# Editing a minibinder against an Rrf2 family regulator

Target, an Rrf2 family transcriptional regulator from Chloroflexota: MPVRTACYNVERETRQFRRDCRRGQRESMKLSTKSDYGVRALIELALSGDGAPVQRAEIASRQQIPESYLDHLLGQLRRDGFVRSVRGPGGGHLLTREPAEMCLLHVIESLEGSVAPIACLEEGGECTHAPGECVQCWVWEDIYEETRRRLGDISLADLADRVRDQRRGAAANYSI

Starting binder, 67 residues: SRQAFINELLEEIIEMYEESGEEPEDEEDLRDIFFDLLMELTEELGITDLTDAEIAELLRMFKARVQ

Here is the predicted structure of the unmutated complex.
């Protein structure tokens, strides 16, 4: 299996190096488009008032997600146990559990694979530095544990409540 | 041309796929790999205007090239 430390690898060094380095940085430093869209989709399902299914087209329209990407993401979220689907008239998509029981950490880990800032903190990961040469790992380990803790404390219900508060604030400002 | 642009995206996705060393287990896995690569590529290039029809065309062409 090729290793994601390919910043130092392969005969097509320039393109492989640039592409792999950017991918590694995004995995450890930034929320990907995939995760952003996936979280947006789950928020729309959490906003459903009485647990009514939400159609894909409505999720796509409200969150400005291309329908093809959303179809892919809903498939993955369904396989990972976050979403279930109801066929037929009045059908659509639902969360599999109450929004308060679904934490952001598990959602992000499903979509990204890991929230680790560096590869050696991932499950089964090993330090790519020689023993004793990585003096930064205690910083990244601390950030990683804090990131996991904070994401684990945020539920889909918390996110939905924040969206509802923002929508109420925006409506009040328009009225004034 | 728009078709030339789509063809260039396809070639880049194929290259990303080949460099990844991914071995898809089935059709669904291959489809998942494609979408992950396309979302990554479009984010890197700042592309925001692909239509669903163009994405479907890219997927079809990708599968034809790698299967």

The binder's second helix lies across target T33, K34, S68, Y69 and H72, while its third meets target E67, S68 and Y69. Salt bridges reach target R19, R26, K34, D71 and R79.

All structures and outcomes here are computed, not measured in an assay. Each variant is built on the best design so far and compared with it.

## Variant 1: D36Y+D52R

Binder D36 forms a salt bridge with target K34 and a hydrogen bond with H72. Binder D52 hydrogen-bonds to target S68 and the E67/S68 backbone. The variant probably binds far worse, by prediction, and cannot be placed reliably. Losing either carboxylate could be responsible.

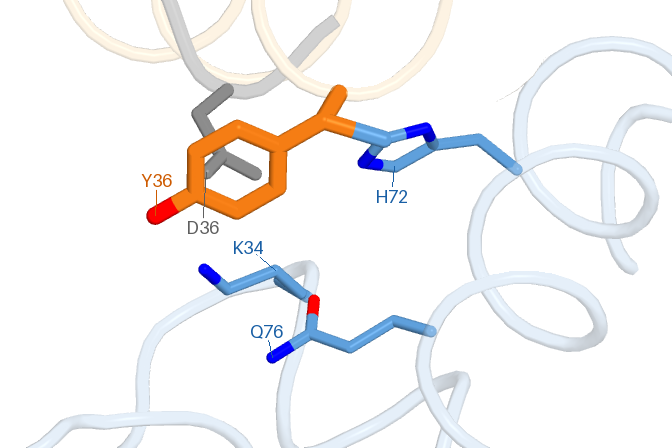
D36Y near target K34, H72 and Q76, with the old side chain gray, the new one orange and target residues blue. Here and below, any dashes link polar atoms that lie close in one sampled model; the text goes by what most predictions agree on, which may be fewer bonds.

## Variant 2: D52E

Binder D52, in helix 3, makes its hydrogen bonds close to the like charge of target E67. The model indicates improved binding, and D52E is carried forward. Glutamate keeps those bonds as the pose shifts, though binder I55 leaves target S68. The longer side chain may let the two negative charges sit farther apart.

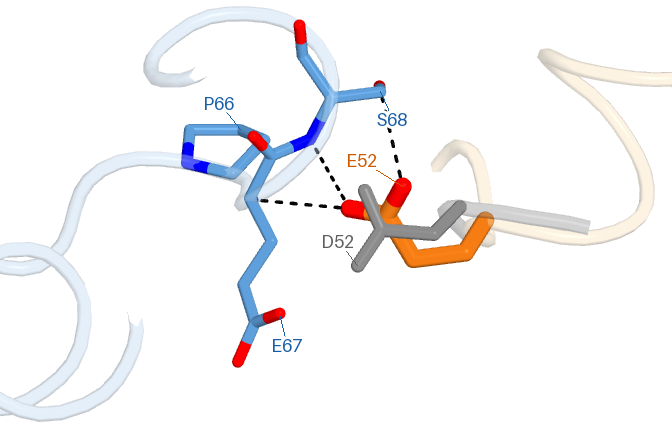
D52E beside target P66, E67 and S68.

## Variant 3: I55K

Binder I55, also in helix 3, rests against target Y69. With I55K, predicted affinity decreases sharply, and no dependable complex emerges. A flexible, charged lysine is probably a poor substitute for a branched hydrocarbon against this ring.

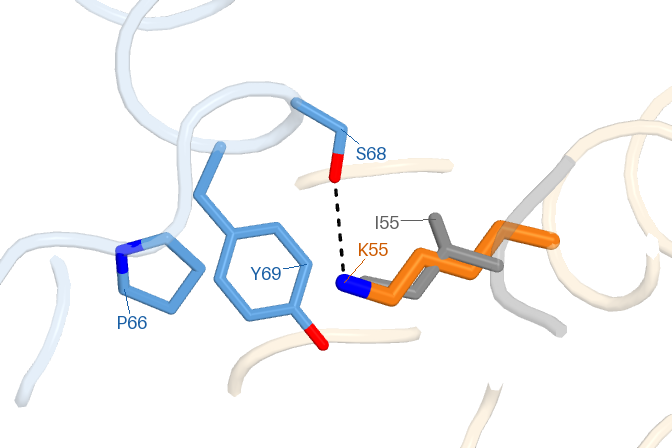
I55K with target P66, S68 and Y69.

## Variant 4: F35G

Binder F35, in helix 2, lies against target S68, Y69 and H72. The model says F35G likely diminishes binding greatly, leaving the binder's position uncertain. Glycine offers no side chain to cover this patch and may also weaken the helix.

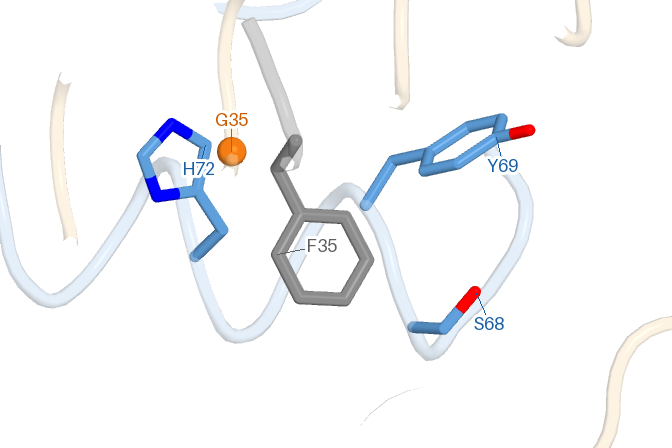
F35G facing target S68, Y69 and H72.

## Variant 5: L50R

Binder L50, in the loop before helix 3, only grazes target Y69. Binding drops with L50R, according to the model. Arginine finds no lasting partner, and binder E52 no longer nestles against target E67. The leucine may help position the next helix.

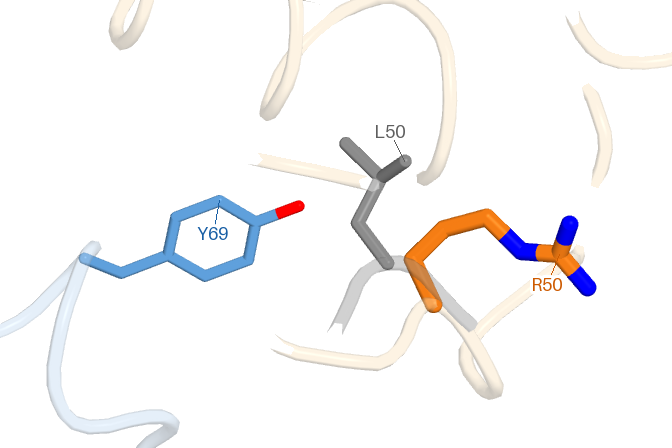
L50R near target Y69.

## Variant 6: D32E+E52I

Binder D32, in helix 2, hydrogen-bonds to target H72 and pairs with R79. Binder E52 holds target E67 and S68. Together the edits appear highly detrimental to predicted binding, with no trustworthy pose. Isoleucine cannot make side-chain hydrogen bonds, but the longer acid at 32 may share the blame.

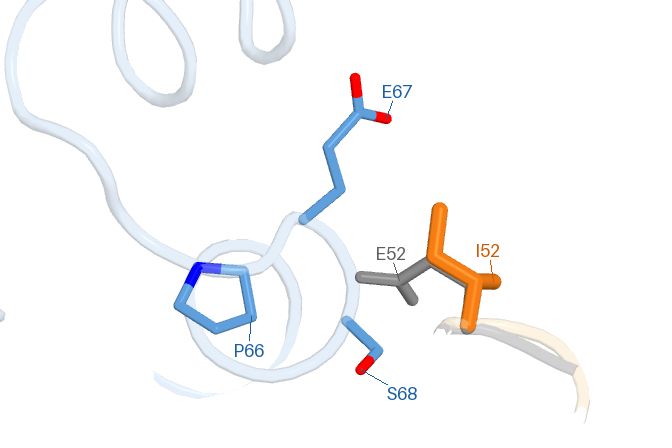
E52I overlaid on the earlier pose, beside target P66, E67 and S68.

## Variant 7: M39R+E52Q

Binder M39, in helix 2, sits against target K34 and Y69, and binder E52 bonds to the E67/S68 backbone. This variant is expected to bind much worse, and its placement is unresolved. Arginine could repel target K34, and neutral glutamine may accept hydrogen bonds more weakly. Their effects cannot be separated.

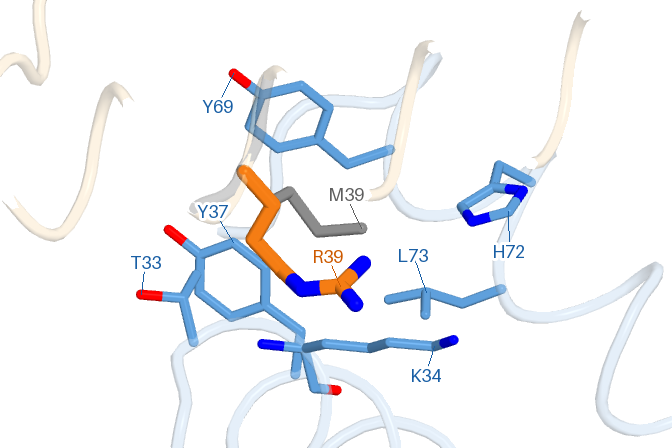
M39R overlaid on the earlier pose, among target T33, K34, Y69 and H72.

## Variant 8: L30I

Binder L30, in helix 2, has no persistent target contact. Modelled binding is essentially unaltered, and the edit is not kept. Isoleucine makes no lasting contact either. Binder E15, E19 and E40 gain salt bridges to target R15, R19 and R22 respectively, while binder E28 loses target R79, suggesting that these outlying pairs matter little.

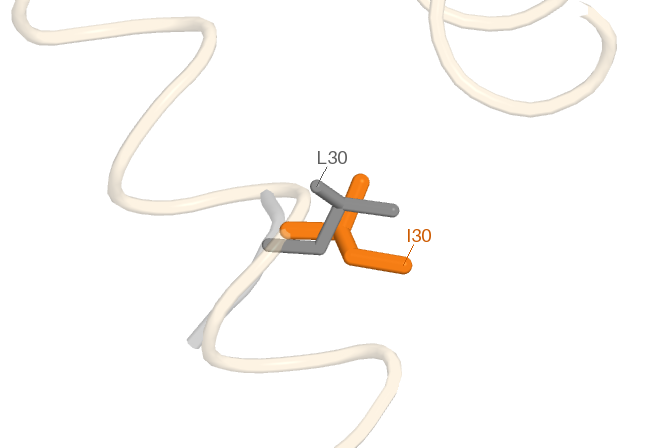
L30I with the old binder overlaid on the new pose and no target residue close enough to draw.

## Variant 9: E52Y

Binder E52 hydrogen-bonds to target S68 and the adjoining backbone. After E52Y, computed affinity falls steeply, and the model settles on no arrangement. These target residues open a helix, where exposed backbone NH groups typically welcome a carboxylate. A bulky, neutral ring probably cannot fill that role.

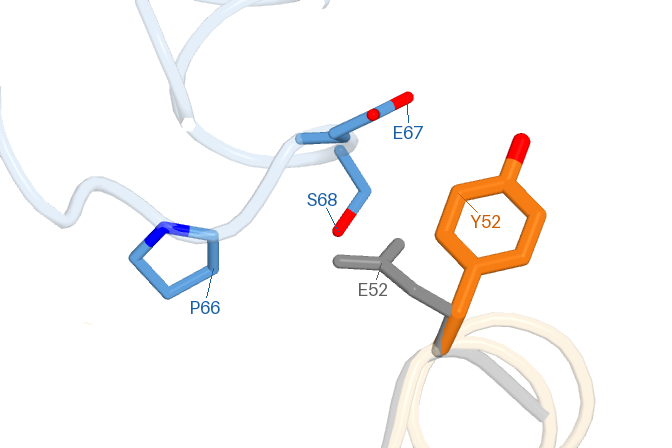
E52Y overlaid on the earlier pose, beside target P66, E67 and S68.

## Variant 10: L38Q+L50I

Binder L38, in helix 2, presses on target Y69, which binder L50 just brushes. By the model's account, the pair likely weakens binding severely, and the docking becomes unreliable. Polar glutamine may spoil the nonpolar cover around the tyrosine, although isoleucine could also disturb the loop.

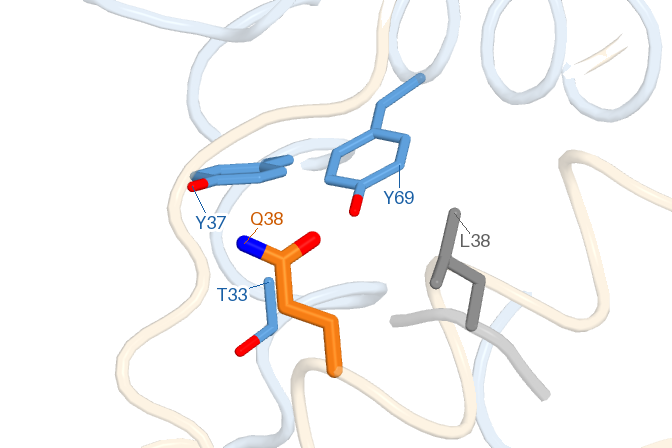
L38Q overlaid on the earlier pose, with target T33, Y37 and Y69.

## Variant 11: I55Q

Binder I55 contacts the side of the site formed by target Y69. With I55Q, modelled binding drops a long way, and no credible pose remains. Glutamine is uncharged yet fares like lysine, which points to lost hydrophobic packing more than to charge.

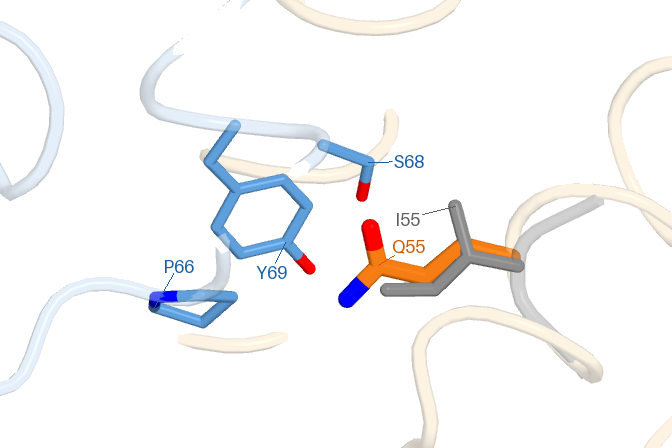
I55Q overlaid on the earlier pose, with target P66, S68 and Y69.

## Variant 12: E43D

Binder E43, late in helix 2, touches target T33 and hydrogen-bonds to its side chain and backbone. E43D appears strongly beneficial in the prediction and is carried forward.

Aspartate keeps the same contacts. Elsewhere, binder E28 loses its bridge to target R79, and binder D36 and E52 ease off target K34 and E67 respectively. The contacts alone do not explain the gain, but a shorter side chain may hold the same bonds with less flexibility to give up.

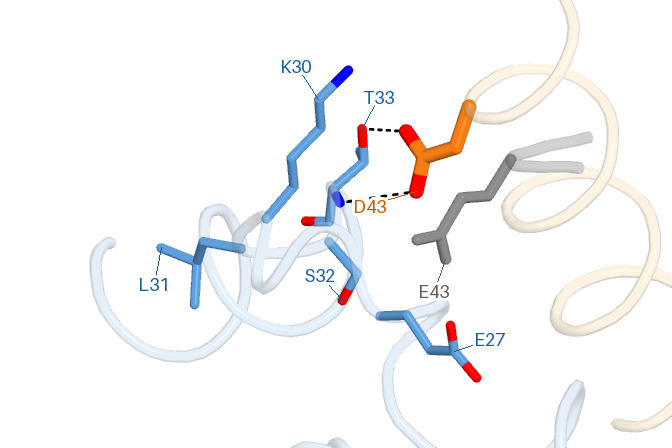
E43D near target K30, S32 and T33.

## Variant 13: F35L+L45K

Binder F35 covers target S68, Y69 and H72, while binder L45, in helix 2, has no regular target contact. The variant probably binds better, the model suggests, and both edits are kept.

Leucine covers the same residues, and lysine stays clear of the target. Binder D36 now fits against target H72, and binder E52 against E67 and S68. A smaller hydrophobic side chain may allow closer seating, but neither edit is tested alone.

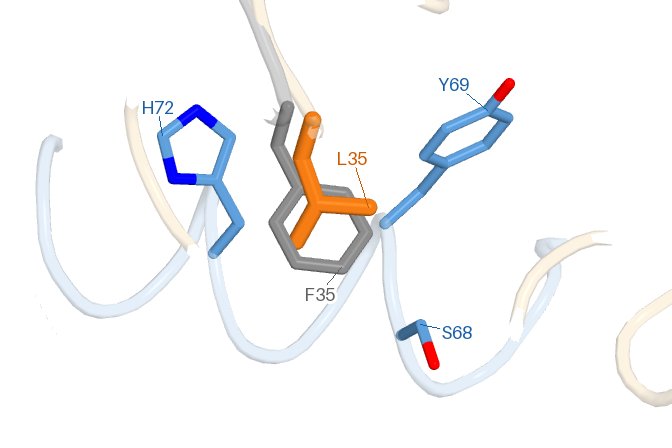
F35L facing target S68, Y69 and H72.

## Variant 14: T42A+D43E

Binder T42, in helix 2, skims target Y69, and binder D43 grips target T33. The prediction is heavily impaired binding.

Alanine still skims the tyrosine. Glutamate keeps the T33 backbone bond but loses the side-chain bond and leans on target S32. Binder M39 and I55 lose touch with target T33 and P66 respectively. This fits the preference for aspartate in variant 12, though T42A may contribute.

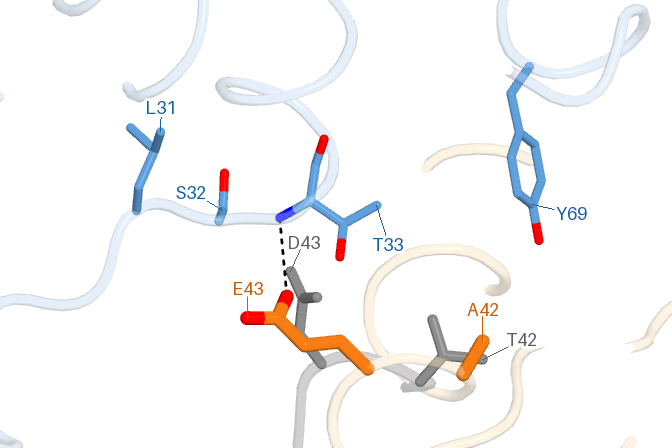
T42A+D43E with target S32, T33 and Y69.

## Variant 15: M39K

Binder M39 is tucked among target T33, K34 and Y69. M39K lowers predicted affinity drastically, with no convincing complex. Like arginine earlier, lysine would bring a positive charge beside target K34, into a space that seems to suit a nonpolar chain.

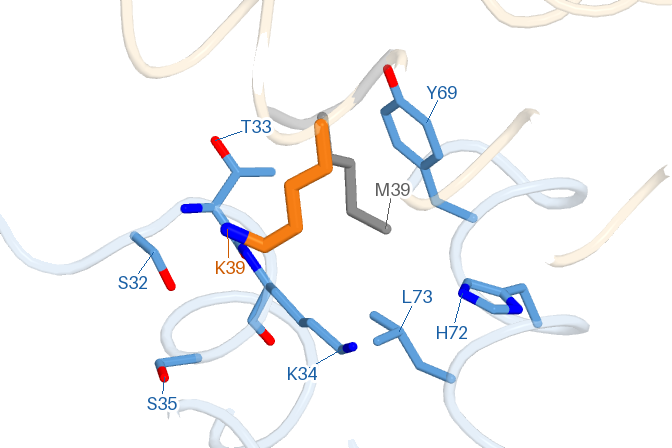
M39K overlaid on the earlier pose, among target T33, K34, Y69 and H72.

## Variant 16: E52L

Binder E52 lies against target E67 and S68 and hydrogen-bonds to both. The model says E52L likely reduces binding greatly, and its pose is doubtful. Leucine offers surface but no side-chain hydrogen bonds, so contact alone appears insufficient here.

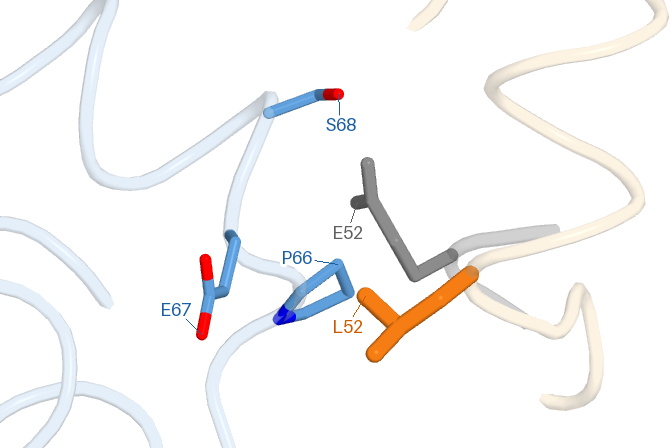
E52L overlaid on the earlier pose, beside target P66, E67 and S68.

## What this target wants

The best design overall is variant 13, carrying F35L+E43D+L45K+D52E. It has a confidently modelled interface and is predicted to bind far better than the starting design.

Final binder: SRQAFINELLEEIIEMYEESGEEPEDEEDLRDIFLDLLMELTDEKGITDLTEAEIAELLRMFKARVQ

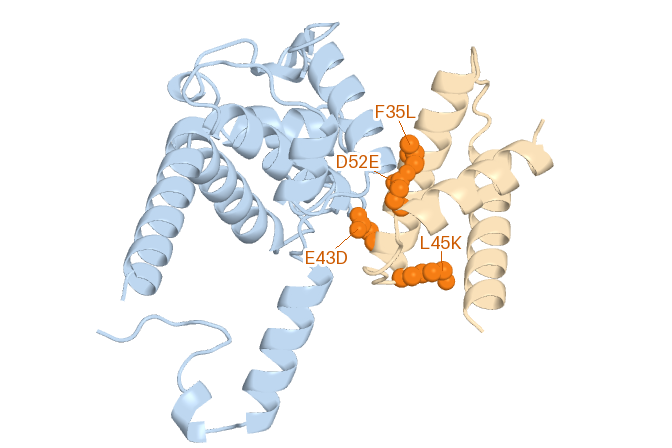
The final complex, with the target pale blue, the binder pale orange and side chains that differ from the start as orange spheres.

The predictions favor a hydrophobic center around target Y69, supplied by binder L35, L38, M39 and I55. Position 35 appears to need nonpolar bulk, but not an aromatic ring. Leucine is also preferred over arginine at nearby loop position 50.

On either side, they favor acids of the appropriate length: aspartate at binder 43 for target T33, and glutamate at binder 52 for target E67 and S68. Binder D32 and D36 bond to target H72, D36 also pairs with K34, and binder R31 pairs with target D71, though none of these is tested alone. Outlying salt bridges seem dispensable.

The changes to avoid, by these predictions, are glycine at binder 35, positive charge at 39, polar side chains at 55 and possibly 38, and loss of the carboxylate at 52.